# Swapping side chains on a nanobody against an acyl carrier protein

The target is an acyl carrier protein from Actinomycetes, or possibly one domain of it.

Target sequence: MSERVPTSTRDEVRQRILDWLGEELGDPHITGADNFLELGGHSMMAIELKTRIAREYGLSIGLADLFQRSISVAVARAEDGKATV

Starting nanobody: QVQLQESGGGLVQAGGSLRLSCAASGRTFSLFLVGWFRQAPGKEREFVAAVRFIKDRTYYADSVKGRFTISRDNAKNTVFLQMNSLKPEDTAVYYCAGQERGGNLRKAEEYDYWGKGTQVTVSS

Predicted starting complex, target first:
């Protein structure tokens, strides 16, 4: 598990994702405890989300984590890197 | 693949109540959620309420919040819209719709299945 990116940055990333998904899904009640797929997210949204977060914050969110875990856990497990999608 | 059929519409006095039903049949297990939309003459179809099938989480347009309640039956194949404190402004054809592919729960164009609608008329 990568812990190199500060906790405050990961909190920022989580909130950025929650804001974006709320707008995209029309759901103002999304929290970090929710699962992306259970909310009606799909592959193209996941790829866009991964690309944006990597570009803006330098974090690589695993698509498998996004599909199978909560948003908060997926962000916490995201790796530092220069990954591009 | 999924068929939706509304019932329960009618004429009611302002301040009254109606209960709409949306019966779903076919491959209903594939739906993420069911929503209710309404369309008054000369207006675009607008979001009213939705229920996600995961945890039965509910959502409402601001204009109906506190007056309308969306719910599901025990068999999970019928969705209800309880409409209380009805106003003339609630007069419209009400449609139930199902979302299979995901997307924005408030946007009609992001729903995959539609019923034929039921008229609700609220007289003053």
């Amino acid at each position: 598990m990568s812990e190199r990116v500060p906790t405050s940055t990961r909190d920022e990333v989580r909130q950025r994702i929650l804001d974006w998904l709320g707008e995209e899904l029309g759901d103002p009640h999304i929290t970090g405890a929710d699962n992306f797929l259970e909310l009606g997210g799909h592959s193209m949204m996941a790829i866009e989300l991964k690309t944006r977060i990597a570009r803006e914050y330098g974090l690589s969110i695993g698509l498998a984590d996004l599909f199978q875990r909560s948003i908060s856990v997926a962000v916490a497990r995201a790796e530092d890197g220069k990954a591009t999608v | 693949q999924v068929q939706l059929q509304e019932s329960g519409g009618g004429l009611v006095q302002a301040g009254g109540s109606l209960r709409l039903s949306c019966a779903a049949s076919g491959r209903t297990f594939s739906l993420f959620l069911v929503g209710w939309f309404r369309q008054a003459p000369g207006k675009e179809r607008e979001f009213v309420a939705a229920v996600r099938f995961i945890k039965d989480r509910t959502y409402y347009a601001d204009s109906v919040k506190g007056r309308f309640t969306i719910s599901r039956d025990n068999a999970k194949n019928t969705v209800f819209l309880q409409m209380n404190s009805l106003k003339p402004e609630d007069t419209a054809v009400y449609y139930c719709a199902g979302q299979e592919r995901g997307g924005n729960l408030r946007k009609a164009e992001e729903y995959d299945y539609w019923g034929k609608g039921t008229q609700v008329t609220v007289s003053s």

Numbering runs sequentially along each chain, without an antibody scheme. The target site combines helical residues (E23–L25, L37–L39, M44, M45) with loop residues (G26, D27, H29–T31, D34, G40, H42).

All structures and binding effects here are computed, not measured. Each trial swaps binder residues in the parent sequence, meaning the best design so far.

## Trial 1: G102T

Q: Categorise G102T: predicted to be affinity-enhancing, affinity-reducing or affinity-neutral?

A: Affinity-reducing. In CDR3, G102 only grazes target G40, and threonine leaves no reliable pose. Its branched side chain may restrict the loop's shape.

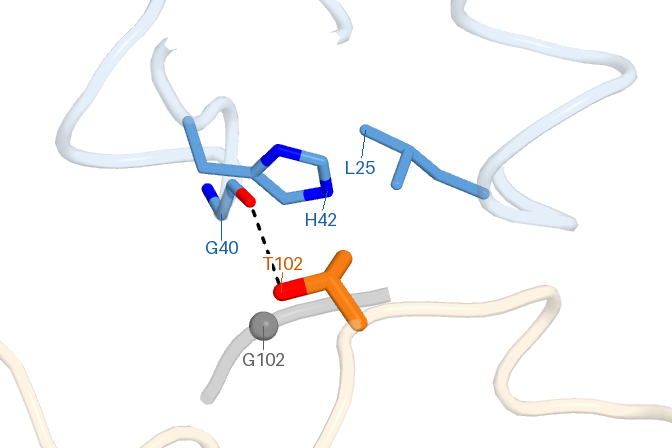
G102T near target L25, G40 and H42, with the old side chain gray, the new one orange and target residues blue. These views use one predicted model apiece and draw its polar contacts as dashes; the text follows the consensus of the predictions, so the two can differ.

## Trial 2: L105F

Q: Is L105F predicted to be harmful or helpful?

A: Very harmful, apparently. L105 in CDR3 makes a backbone-to-backbone hydrogen bond with target L25 and rests against G26 and D27. Phenylalanine gives no dependable placement, perhaps because a rigid ring fits poorly so near the target's backbone.

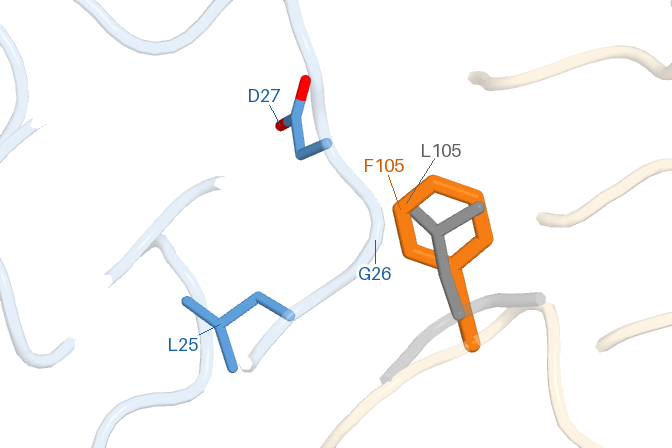
L105F beside target L25, G26 and D27.

## Trial 3: F32N, G102F and N104Y

Q: What do F32N, G102F and N104Y do to the modelled strength of the complex?

A: They weaken it greatly. In the parent sequence, F32 in CDR1 lies against target G40, which G102 brushes. N104 in CDR3 hydrogen-bonds to the target's E23 backbone and contacts E24 and L25. The variant docks uncertainly. Two new rings could crowd CDR3, but no single swap can be blamed.

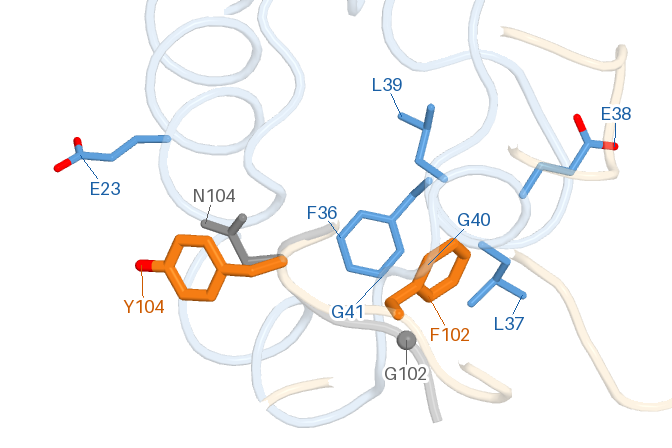
N104Y and G102F laid onto the earlier design's pose, near target E23 and F36–G41.

## Trial 4: R52I

Q: True or false: R52I strengthens predicted binding.

A: False; it is essentially unchanged. R52 in CDR2 forms a salt bridge with target D27, lies along L39 and hydrogen-bonds to its backbone. Isoleucine just skims E38 and L39, and binder L105 loses touch with D27. Neighbours may compensate: binder R57 pairs with D27, K55 pairs with E38, and F32 meets L39. R52 stays.

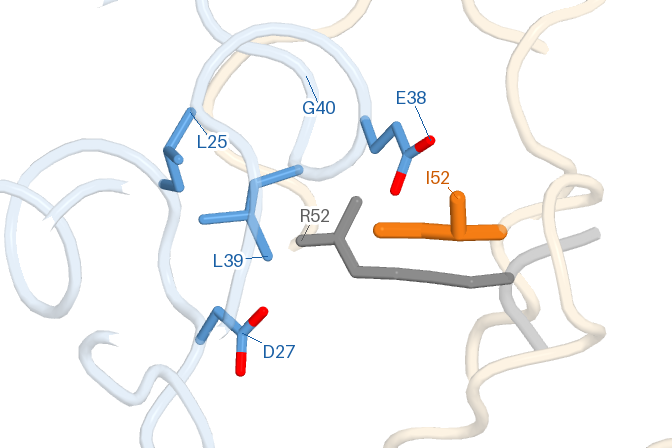
R52I among target L25, D27 and E38–G40.

## Trial 5: R52G

Q: Assess whether R52G is likely to gain or lose affinity.

A: It is likely to lose a great deal. Glycine removes the side chain that engages target D27 and L39, and no credible pose emerges. Since isoleucine is tolerated, bulk may matter more here than charge.

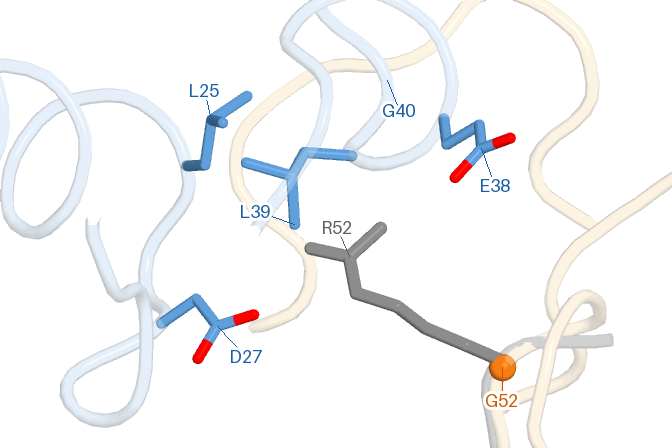
R52G laid onto the earlier design's pose, near target D27 and L39.

## Trial 6: L105Y

Q: Categorise the expected effect of L105Y on affinity.

A: Strongly affinity-reducing. Leucine's fit along target L25–D27 gives way to an unresolved pose. Tyrosine fares like phenylalanine, suggesting that the ring itself is the obstacle.

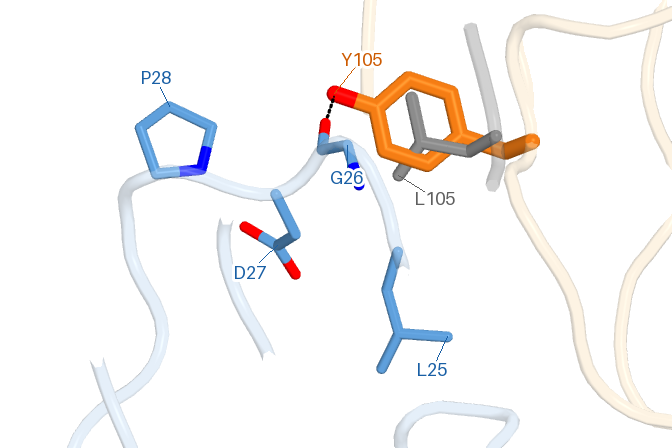
L105Y beside target L25–P28.

## Trial 7: F32K

Q: Is F32K harmful or helpful to predicted binding?

A: Helpful, apparently. The ring's contact with target G40 is replaced by a hydrogen bond to the target's L37 backbone. Lysine is long, flexible and positive, which plausibly suits a backbone carbonyl on this acidic surface. F32K joins the parent sequence.

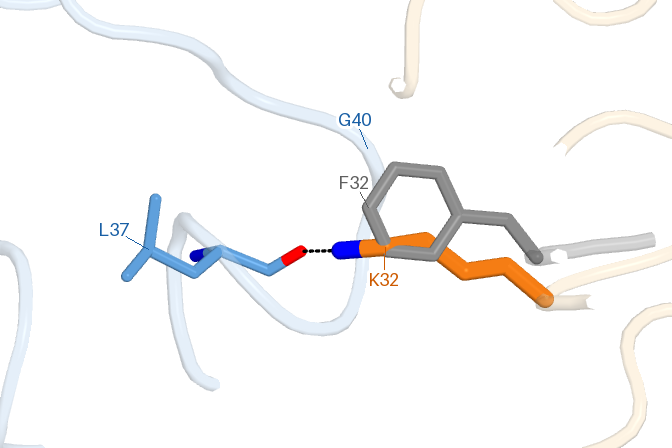
F32K with target L37 and G40.

## Trial 8: G103A

Q: What does G103A do to the computed strength of the complex?

A: It weakens it. G103 in CDR3 shares a backbone hydrogen bond with target G40. Alanine loses this and only brushes E24, L25, H42 and M45, so its methyl group may displace the loop. New bonds from binder K32 to the G40 backbone and from R57 to D27 are not enough to keep the swap.

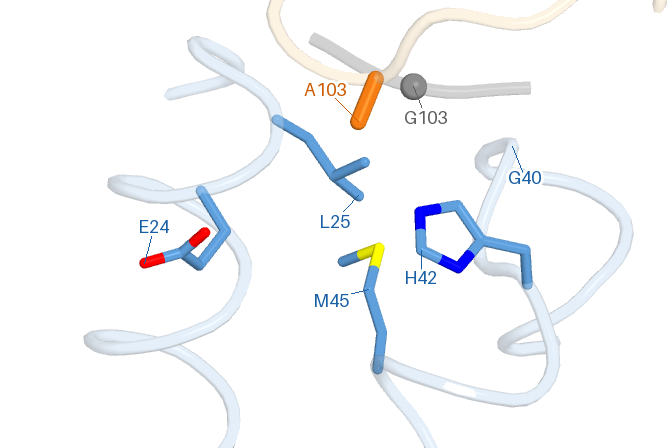
G103A among target E24, L25, G40, H42 and M45.

## Trial 9: F53L

Q: True or false: F53L strengthens modelled binding.

A: True, it improves. Neither residue at this CDR2 position holds a lasting contact with the target, so contacts do not explain the gain. F53L joins the parent sequence.

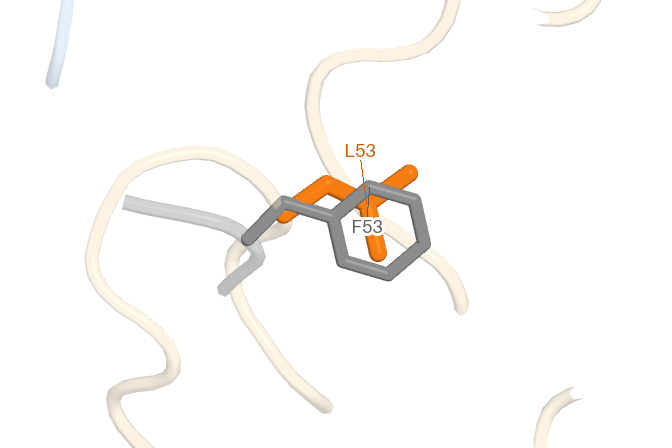
F53L, with no target residue close enough to draw.

## Trial 10: G103A

Q: With F53L in place, is G103A likely to gain or lose affinity?

A: It is likely to lose heavily. Alanine again trades the bond to target G40 for glancing contacts. Binder K32 also loses its bond to L37, and Y59 leaves target P28 and H29. Salt bridges form from K55 to target E38 and from R57 to D27, but apparently cannot make up for this.

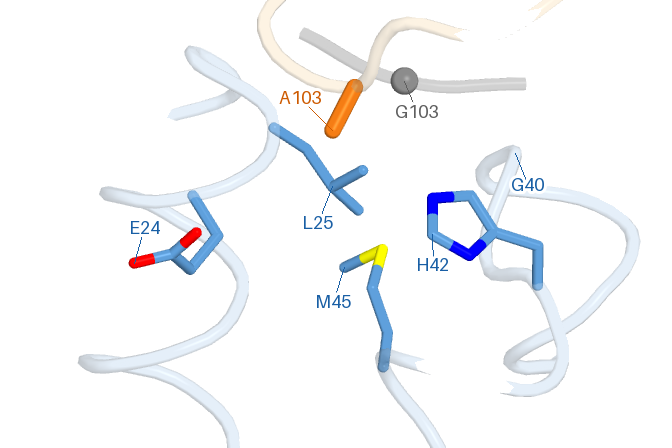
G103A near target E24, L25, G40, H42 and M45.

## Trial 11: G103E

Q: Categorise the predicted effect of G103E on affinity.

A: Sharply affinity-reducing. Where glycine bonds to target G40, glutamate yields no trustworthy pose. It adds both bulk and negative charge near target E24, and either could interfere.

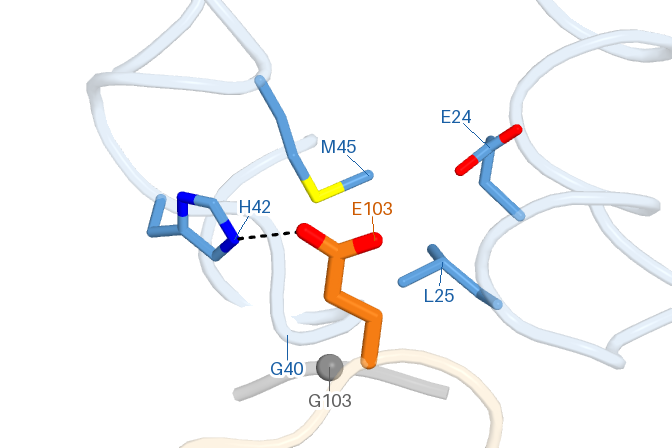
G103E near target E24, L25, G40, H42 and M45.

## Trial 12: N104T

Q: Is N104T expected to be harmful or helpful?

A: Very harmful, apparently. N104 now hydrogen-bonds to the backbones of target E23 and E24 and nestles against E24 and L25. With threonine, the binder finds no settled position. Although polar, this shorter, branched side chain probably cannot reproduce asparagine's geometry.

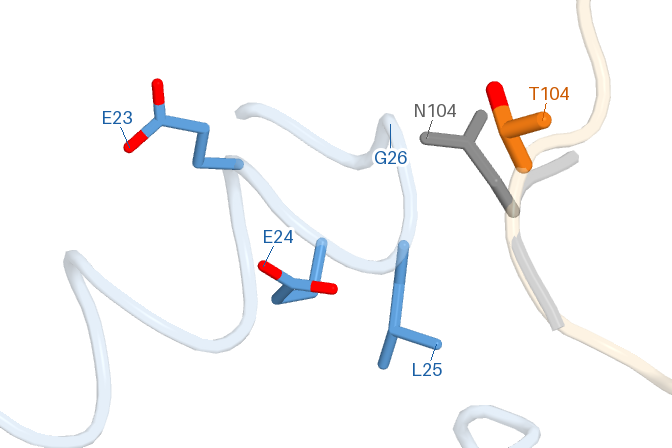
N104T beside target E23–G26.

## Trial 13: R101L, G103A and A108P

Q: What do R101L, G103A and A108P do to the predicted strength of the complex?

A: They weaken it. Within CDR3, L101 presses on target H42, which arginine only grazed, while position 108 still has no stable contact. A103 skims E24 and L25, and the backbone bond to G40 passes to binder G102. The salt bridges of trial 10 return, as do its losses at K32 and Y59. The decline is milder than with G103A alone, though neither companion swap is isolated.

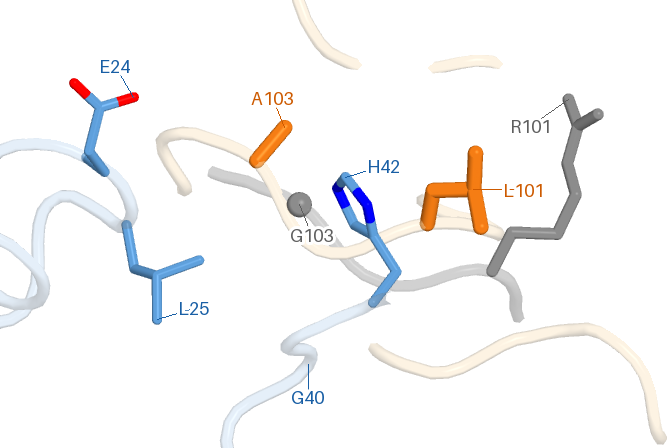
G103A and R101L near target E24, L25, G40 and H42.

## Trial 14: G103Q

Q: True or false: G103Q strengthens computed binding.

A: False; it gets much weaker. Glutamine makes only faint contact with target E24 and L25. Binder G102 takes over the G40 bond and R101 meets H42, but K32 loses L37, Y59 loses P28, and N104 loses its bond to E24. Even an uncharged side chain seems to disturb the loop's seating.

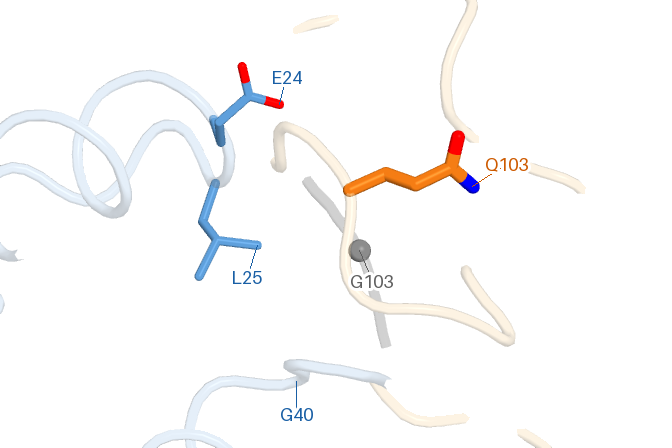
G103Q near target E24, L25 and G40.

## Trial 15: G103H

Q: Assess whether G103H is likely to gain or lose affinity.

A: It is likely to lose substantially. Replacing the glycine that bonds to target G40 leaves no convincing pose. Histidine's ring is probably too large for this spot.

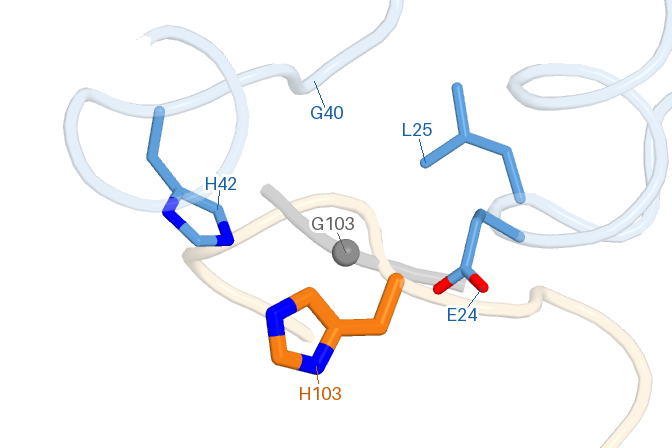
G103H near target E24, L25, G40 and H42.

## Trial 16: K55Q, G103A and E110G

Q: Categorise the combined predicted effect of K55Q, G103A and E110G on affinity.

A: Affinity-enhancing. In CDR2, K55's salt bridge with target D34 is replaced by a hydrogen bond from glutamine to the E38 backbone. A103 gives up the G40 bond, which now belongs to binder G102, and lightly touches E24 and L25. Position 110 in CDR3 has no persistent contact either way, though losing a negative charge could suit an acidic target.

Binder K32 exchanges its L37 bond for contact with E38 and G40, and R101 settles against H42. Y59 loses target P28, and N104 loses its bond to E23. Since G103A alone is unfavourable, its context evidently matters, but no single swap can take the credit. All three join the parent sequence.

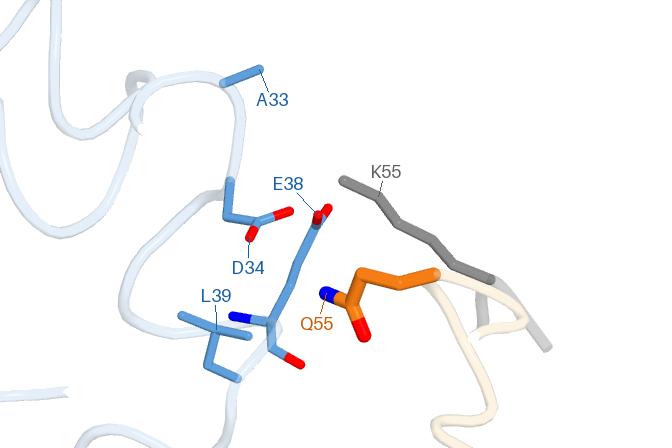
K55Q with target A33, D34, E38 and L39.

## Trial 17: K32R

Q: Is K32R predicted to be harmful or helpful?

A: Neither, apparently. Arginine keeps lysine's contacts with target E38 and G40 and adds a hydrogen bond to the L37 backbone, without a clear benefit. Either long, positive side chain seems to serve, and K32 stays.

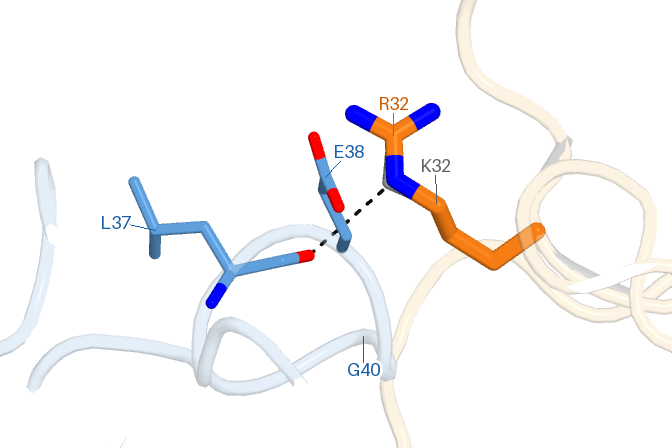
K32R with target L37, E38 and G40.

## What this target wants

The best design comes from trial 16 and carries F32K, F53L, K55Q, G103A and E110G. It is predicted to bind far better than the start, with a confidently modelled interface.

Final sequence: QVQLQESGGGLVQAGGSLRLSCAASGRTFSLKLVGWFRQAPGKEREFVAAVRLIQDRTYYADSVKGRFTISRDNAKNTVFLQMNSLKPEDTAVYYCAGQERGANLRKAEGYDYWGKGTQVTVSS

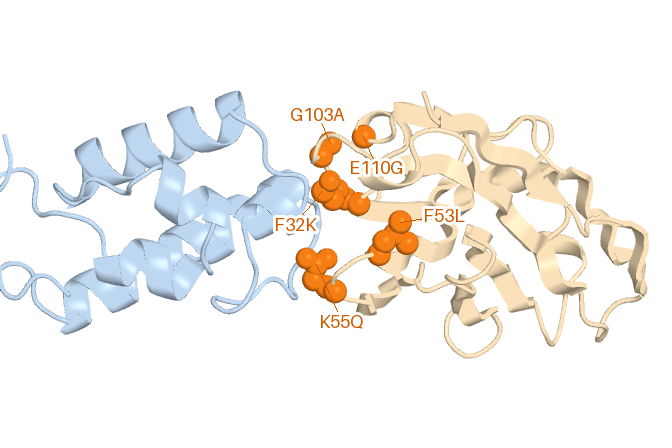
The final complex, with the target pale blue, the binder pale orange and side chains that differ from the start as orange spheres.

The predictions favor a CDR3 that hydrogen-bonds backbone to backbone with the target: binder G102 to G40, N104 to E24, and L105 to L25, with R101 resting on H42. They support glycine at 102, asparagine at 104 and leucine at 105. Position 103 prefers glycine, with alanine coming out ahead only alongside K55Q and E110G.

In CDR2, binder R52 and Y59 engage target D27, R57 pairs with D34, and I54 and Q55 meet E38. Position 52 appears to need a substantial side chain, though not necessarily a charged one. Leucine is preferred to phenylalanine at 53 for unclear reasons, and CDR1 position 32 suits lysine or arginine.

The predictions argue against glycine at binder position 52, threonine at 102 or 104, anything larger than alanine at 103, and aromatic rings at 105.